User: The target is a DUF982 domain-containing protein from Alphaproteobacteria: MQKNHFEVPVTVKTGNEGDSKVLSSPREASDYLLNGWQGKRSAKHRAALQACHDAVSSGKPAMTARRAFVAAAREADLLVSDKVPG

The starting binder is an antibody Fv: VH: EVQLVQSGAEVKKPGASVKVSCKASGYTSTLAATHWVRQAPGQGLEWIGGIILYLDETFYRRKFQGRVTMTADTSTSTVYMELSSLRSEDTAVYYCARISLVHPGEGDYWGQGTLVTVSS VL: DVQVTQSPSSLSASVGDRVTITCRSSQSLTDGYKNIRLSWYLHKPGKAPQLLIYEVSERASGVPDRFSGSGSGTDFTLTISSLQPEDFATYYCQQQSGYLYTFGQGTKVEIK

Structure prediction before any mutation:
Amino acid sequence: MQKNHFEVPVTVKTGNEGDSKVLSSPREASDYLLNGWQGKRSAKHRAALQACHDAVSSGKPAMTARRAFVAAAREADLLVSDKVPG
Amino acid sequence: EVQLVQSGAEVKKPGASVKVSCKASGYTSTLAATHWVRQAPGQGLEWIGGIILYLDETFYRRKFQGRVTMTADTSTSTVYMELSSLRSEDTAVYYCARISLVHPGEGDYWGQGTLVTVSS
Amino acid sequence: DVQVTQSPSSLSASVGDRVTITCRSSQSLTDGYKNIRLSWYLHKPGKAPQLLIYEVSERASGVPDRFSGSGSGTDFTLTISSLQPEDFATYYCQQQSGYLYTFGQGTKVEIK
Repeated sequence: MQKNHFEVPVTVKTGNEGDSKVLSSPREASDYLLNGWQGKRSAKHRAALQACHDAVSSGKPAMTARRAFVAAAREADLLVSDKVPG
Repeated sequence: EVQLVQSGAEVKKPGASVKVSCKASGYTSTLAATHWVRQAPGQGLEWIGGIILYLDETFYRRKFQGRVTMTADTSTSTVYMELSSLRSEDTAVYYCARISLVHPGEGDYWGQGTLVTVSS
Repeated sequence: DVQVTQSPSSLSASVGDRVTITCRSSQSLTDGYKNIRLSWYLHKPGKAPQLLIYEVSERASGVPDRFSGSGSGTDFTLTISSLQPEDFATYYCQQQSGYLYTFGQGTKVEIK
């Protein structure tokens, strides 16, 4: 069962300039969408939260949640990296 | 349409515990948080804690840490708040509130309130 | 715990008045990724609280446009542009830091 992890982590901005956080699962992405979100709560934000919720609660694919999350983070200019570091 | 119905008023002695229930009816989603808020006579609103079901997580105000437990029964769509070691200053109306995590601007749903009186 | 302080604690006003209530947070207590959010609630005796403003300036559904919110940093304001008879109530700011909430002490708006 690999529904709870992203195959490739996502790195996002946090509160202070230059600070970032690595998100490795839909659960971690949910926490960021709920607590760390510095952008507007747009339609893409809501879709990402829904997809992450479905991955956690209904076993839907983590890749679908990751895709929705990256789209929202990119729109909000919160995405640092969606690729393997280094 | 969501409605929250709370259990009835309670009278307790100091040192006892109380467990207040909050049952949701109508269409509900686990993409919501349930919070507990109280108002003592002549006082303002005081947040106690909350629960987010799909994360299986509870969050308590530090003042209540160790005295409060929030649980849920998903089969009955009911959330519970249990407050132990009751004191007279715990006399208050206790409200549950359900807030959408996806659409916070759609407003929130509140229970009717439960009066808990702590007296000898 | 984050503290929020409202000003004034009470005020007397007439229908049609412009009313301004302020809320000050003690300081940002978020860790490096948690944001602070601010909401405003209306509360009348015998009734449940009602959300007016969320995320500083966004009106909740069904809330009249005479209610507006503003602010940044540690200082936030609720404005009622033209007070109506149904607006006499106690108003609370509510700060969220992560999953933790804090209410201000309340501002009672009374008829003059």

Where do they meet?

Advisor: Mainly on the target's helices, around Leu34, Leu49 and His53, and on a loop carrying its Trp37 and Arg41. Numbering runs sequentially along each chain. Every structure and binding verdict here is computed, not measured.

User: Take phenylalanine in place of heavy-chain Leu101, which rests against target Leu34, and glutamine in place of light-chain Lys34, which has no steady contact. What happens to binding?

Advisor: A steep predicted decline. No reliable pose emerges, so contacts cannot apportion the blame.

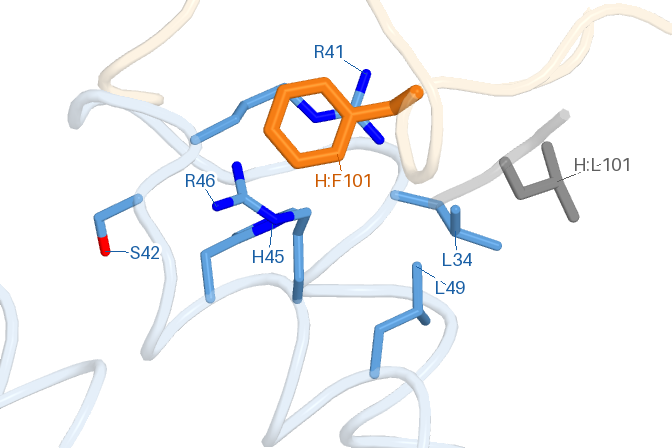
Phenylalanine (orange) replacing heavy-chain Leu101 (gray), overlaid on the earlier pose near target Leu34, Arg41 and Leu49 (blue). The close-ups each come from a single predicted structure, whose polar contacts are dashed; the text counts only contacts that most of the models share.

User: What about just tyrosine in place of heavy-chain Leu101, against target Leu34? Worth it?

Advisor: Probably not; binding is predicted to fall sharply. The pose is uncertain, but an aromatic ring may be too bulky for leucine's space.

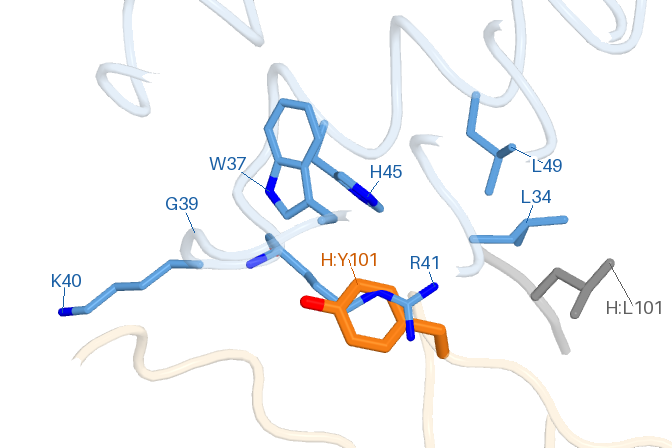
Tyrosine replacing heavy-chain Leu101, overlaid on the earlier pose near target Leu34, Trp37 and Leu49.

User: Evaluate tryptophan in place of that same leucine, with glutamine in place of light-chain Glu55, which forms a salt bridge with target Arg41.

Advisor: This candidate probably falls far below the running best. It has no dependable pose; extra bulk, lost charge or both could be responsible.

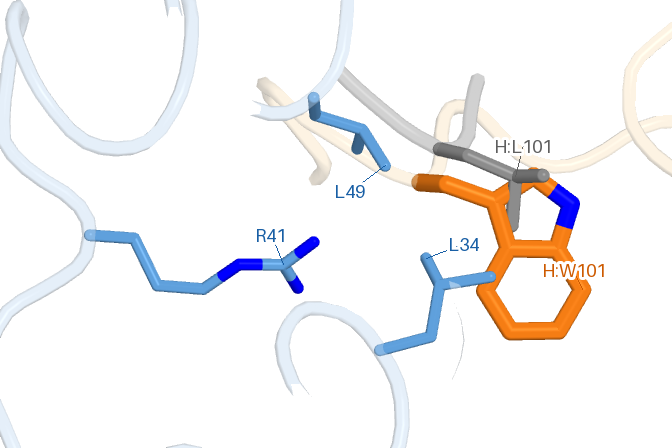
Tryptophan replacing heavy-chain Leu101, overlaid on the earlier pose near target Leu34, Arg41 and Leu49.

User: Heavy-chain Thr30 hydrogen-bonds to target His53. Does tyrosine in its place raise binding?

Advisor: No, it lowers predicted binding greatly. The placement is unclear, though tyrosine's hydroxyl plausibly reaches too far to reproduce threonine's bond.

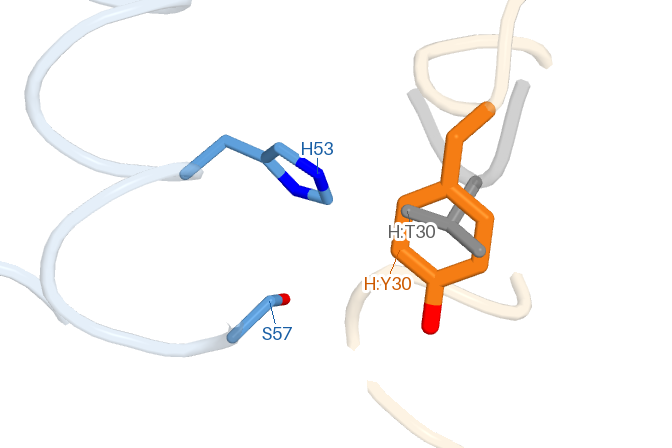
Tyrosine replacing heavy-chain Thr30, near target His53 and Ser57.

User: Briefly, what comes of tyrosine in place of light-chain Glu55, the partner of target Arg41?

Advisor: A large predicted loss. No pose is trustworthy, but a neutral ring cannot keep the salt bridge, which likely matters.

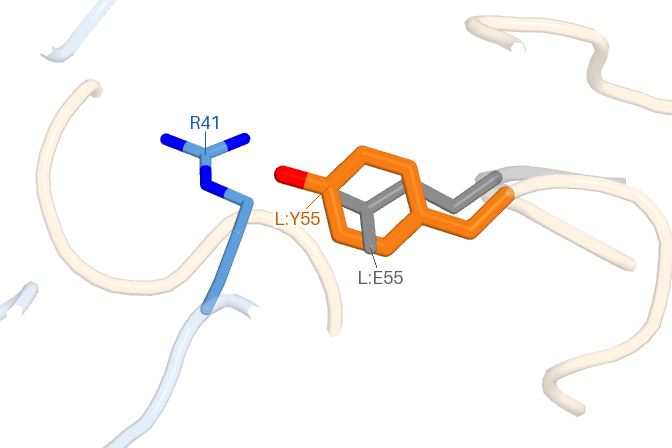
Tyrosine replacing light-chain Glu55, overlaid on the earlier pose beside target Arg41.

User: Light-chain Gly32 grazes target Gly15, and light-chain Tyr33 grazes target Asn35 and Gly36. Is tyrosine in place of Gly32, with arginine in place of Tyr33, worthwhile?

Advisor: Not for binding; little change is expected. Both new residues brush target Gln38, and the arginine also brushes target Asp77, apparently trading one set of marginal contacts for another.

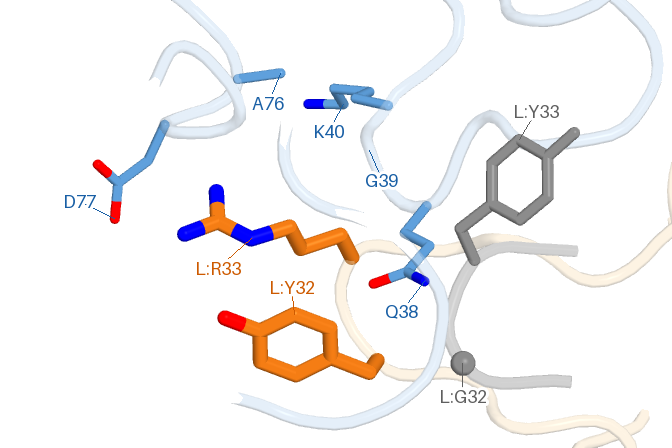
Tyrosine and arginine replacing light-chain Gly32 and Tyr33 near target Gln38 and Asp77, with the old binder overlaid on the new pose.

User: Heavy-chain Leu55 lies against target Arg27 and bonds to it through its own backbone. Evaluate tyrosine in its place, plus arginine in place of light-chain Glu55, opposite target Arg41.

Advisor: It probably matches the running best, which stays. The pose shifts: the tyrosine meets target Arg27, Ser30 and Leu34 and bonds to target Asp31's backbone, while heavy-chain Tyr54 gains contacts. These gains may offset the new arginine's repulsion from target Arg41 and the contacts lost by heavy-chain Thr30 and Leu31.

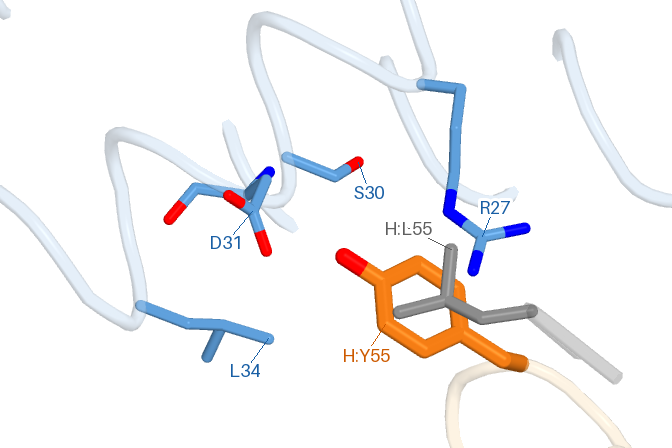
Tyrosine replacing heavy-chain Leu55, near target Arg27, Ser30, Asp31 and Leu34.

User: Does binding rise with glutamate in place of heavy-chain Leu55, by target Arg27, and valine in place of light-chain Glu55, by target Arg41?

Advisor: No, it is predicted to drop steeply. There is no convincing pose. Valine cannot form the salt bridge, but neither swap is tested alone.

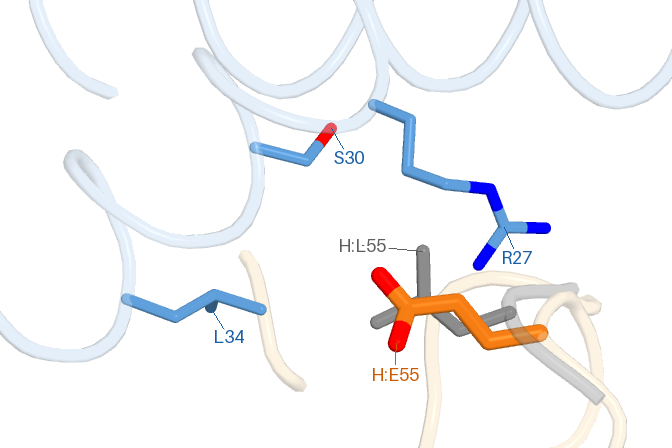
Glutamate replacing heavy-chain Leu55, overlaid on the earlier pose near target Arg27, Ser30 and Leu34.

User: Heavy-chain Tyr54 touches target Ser30, His53 and Val56, hydrogen-bonding to the serine. Sum up the effect of tryptophan in its place.

Advisor: Essentially none predicted. Tryptophan loses the hydrogen bond but covers target Ser30, Leu49 and His53, suggesting that aromatic packing suffices. Tyrosine stays.

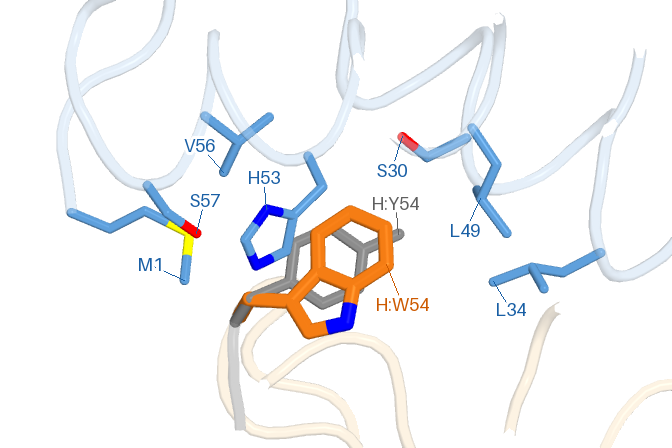
Tryptophan replacing heavy-chain Tyr54, near target Ser30, Leu49 and His53.

User: Consider glycine in place of heavy-chain Pro104, which skims target Arg41, and aspartate in place of light-chain Glu55, that arginine's partner. Worth it?

Advisor: Probably not; much weaker binding is predicted. The pose is unresolved. Aspartate keeps the charge but may fall short, or glycine may loosen its loop.

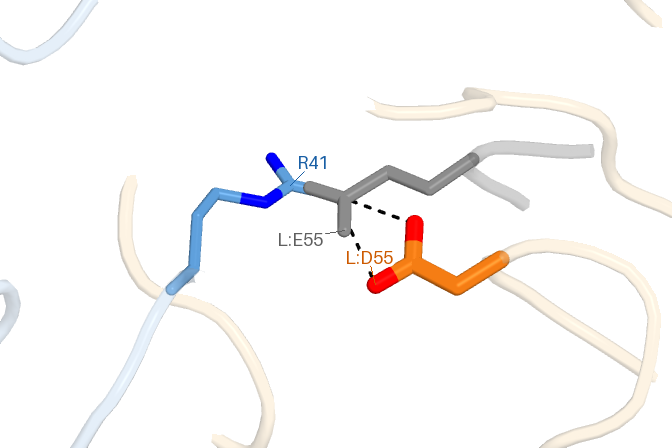
Aspartate replacing light-chain Glu55, beside target Arg41.

User: How does arginine in place of heavy-chain Tyr54, over target Ser30, His53 and Val56, compare with the running best?

Advisor: It probably does far worse. No clear pose results; a flexible, charged chain presumably fits poorly where either aromatic ring serves.

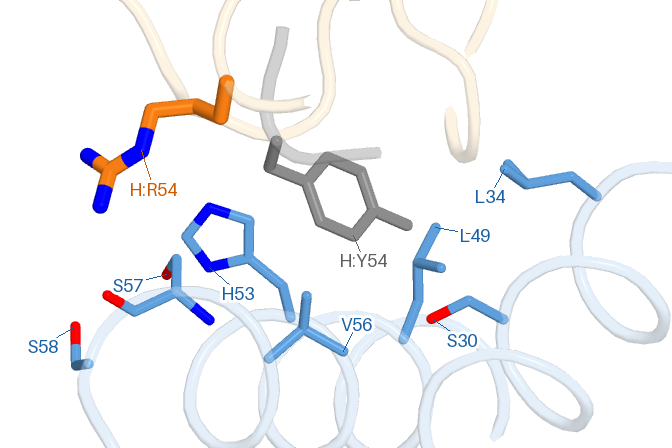
Arginine replacing heavy-chain Tyr54, overlaid on the earlier pose near target Ser30, His53 and Val56.

User: Light-chain Tyr33 only skims target Asn35 and Gly36. Does asparagine in its place raise binding?

Advisor: It does, by a large predicted margin, and this candidate becomes the running best. The asparagine merely brushes target Trp37 and Gln38, but its neighbors engage. Light-chain Gly32 bonds through its backbone to target Gln38, and light-chain Lys34 and Asn35 meet target Gly39 and Arg41, respectively. The smaller residue may let the two loops settle together.

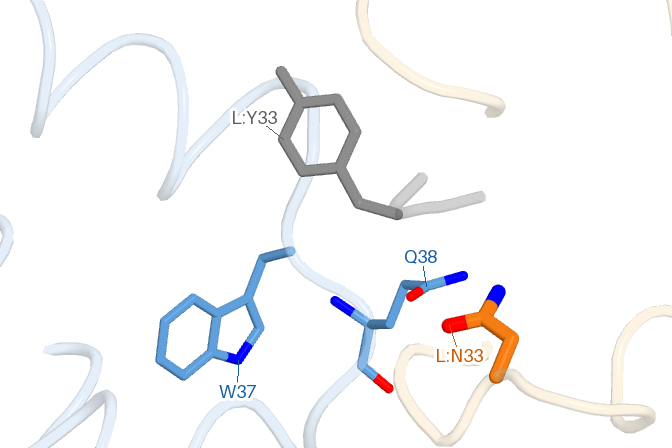
Asparagine replacing light-chain Tyr33 near target Trp37 and Gln38, with the old binder overlaid on the new pose.

User: Keeping that asparagine, what is the short verdict on tyrosine in place of light-chain Gly32, now bonded to target Gln38?

Advisor: A sharp predicted decline. Tyrosine only grazes target Gly15 and Gln38, and light-chain Lys34 and Asn35 lose contacts along target Trp37 to Gly39. This loop arrangement may need glycine, although the same swap is tolerated alongside light-chain Arg33.

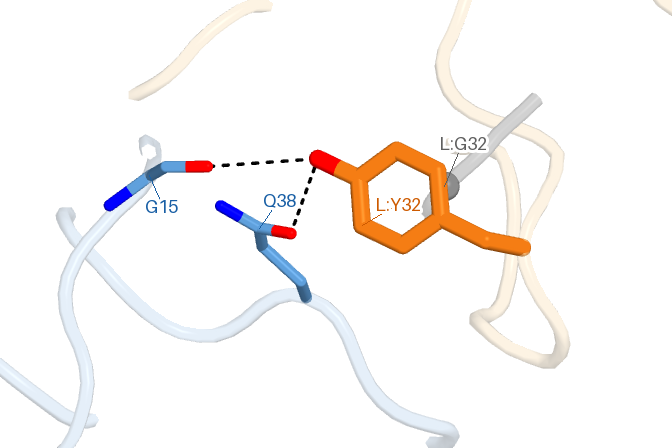
Tyrosine replacing light-chain Gly32, near target Gly15 and Gln38.

User: What about lysine in place of heavy-chain Glu57 and asparagine in place of heavy-chain Asp108? Neither acid steadily touches the target. Worth it?

Advisor: Probably, yes. A binding gain is predicted, and both swaps join the running best. The lysine just reaches target Asp31, the asparagine has no steady contact, and light-chain Gly32 loses its bond to target Gln38. A better charge match near that aspartate may help, but neither swap can be credited alone.

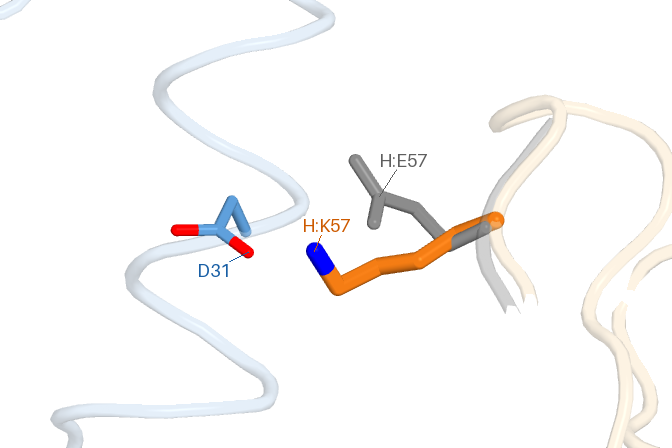
Lysine replacing heavy-chain Glu57, near target Asp31.

User: Evaluate tyrosine in place of heavy-chain Leu31, which touches target Gln50 and His53, with leucine in place of heavy-chain Tyr54, bonded to target Ser30.

Advisor: It probably trails the running best by far. Both positions keep their packing partners; the tyrosine bonds to target Gln50 and the leucine's backbone to target Arg27. The contacts don't readily explain the drop, though losing Tyr54's ring may contribute.

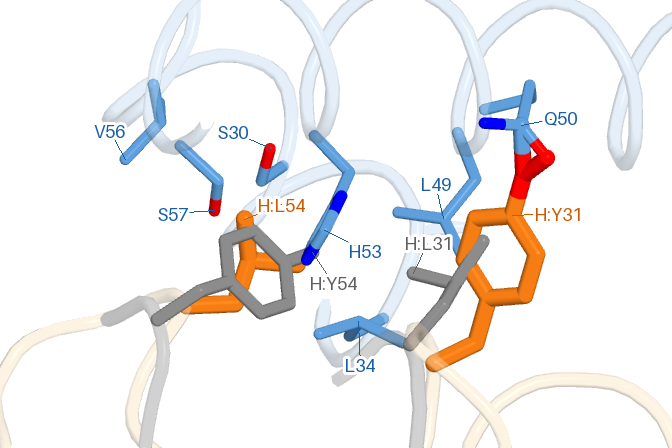
Tyrosine and leucine replacing heavy-chain Leu31 and Tyr54, near target Ser30, Gln50 and His53.

User: Does binding rise with serine in place of that same Leu31 and tyrosine in place of heavy-chain Leu55, now against target Arg27 and Ser30?

Advisor: No, predicted binding falls greatly. The pose shifts, putting the tyrosine on target Gln50 and His53, while the serine hardly reaches the target. Heavy-chain Thr30 and Tyr54 lose their bonds to target His53 and Ser30, which may explain the fall.

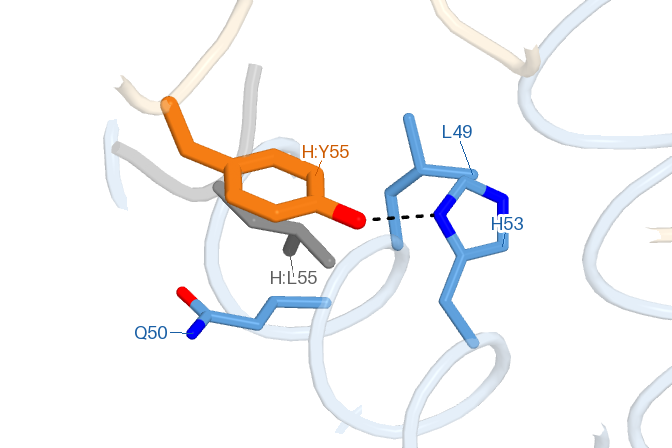
Tyrosine replacing heavy-chain Leu55 near target Leu49, Gln50 and His53, with the old binder overlaid on the new pose.

User: Which candidate ranks highest overall?

Advisor: The one with light-chain Asn33 and heavy-chain Lys57 and Asn108. Its interface is confidently modeled, and it is predicted to bind far better than the start.

Its sequence is: VH: EVQLVQSGAEVKKPGASVKVSCKASGYTSTLAATHWVRQAPGQGLEWIGGIILYLDKTFYRRKFQGRVTMTADTSTSTVYMELSSLRSEDTAVYYCARISLVHPGEGNYWGQGTLVTVSS VL: DVQVTQSPSSLSASVGDRVTITCRSSQSLTDGNKNIRLSWYLHKPGKAPQLLIYEVSERASGVPDRFSGSGSGTDFTLTISSLQPEDFATYYCQQQSGYLYTFGQGTKVEIK

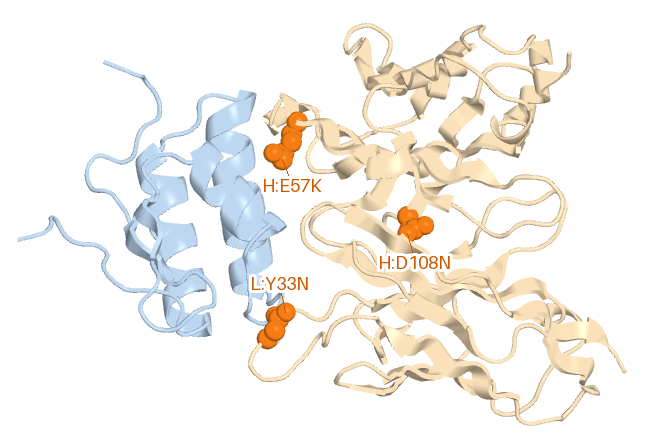
The final complex, with the target pale blue, the binder pale orange and side chains differing from the start as orange spheres.

User: What does this target want from a binder?

Advisor: Along the target's helices, the predictions favor a heavy chain with leucine rather than an aromatic at 101, an aromatic at 54 and a small hydrogen-bonding threonine at 30. Heavy-chain Leu31, Leu55 and Val102 and light-chain Tyr99 complete that surface.

At the target's loop, they favor a light chain with glycine at 32 and compact, polar asparagine at 33, so that its Lys34 and Asn35 lie close, plus glutamate at 55 facing target Arg41. They also favor heavy-chain Lys57 and Asn108, as a pair, over the original acids.

They argue against bulky rings at heavy-chain 30 or 101, arginine at heavy-chain 54, and giving up the salt bridge without compensating contacts.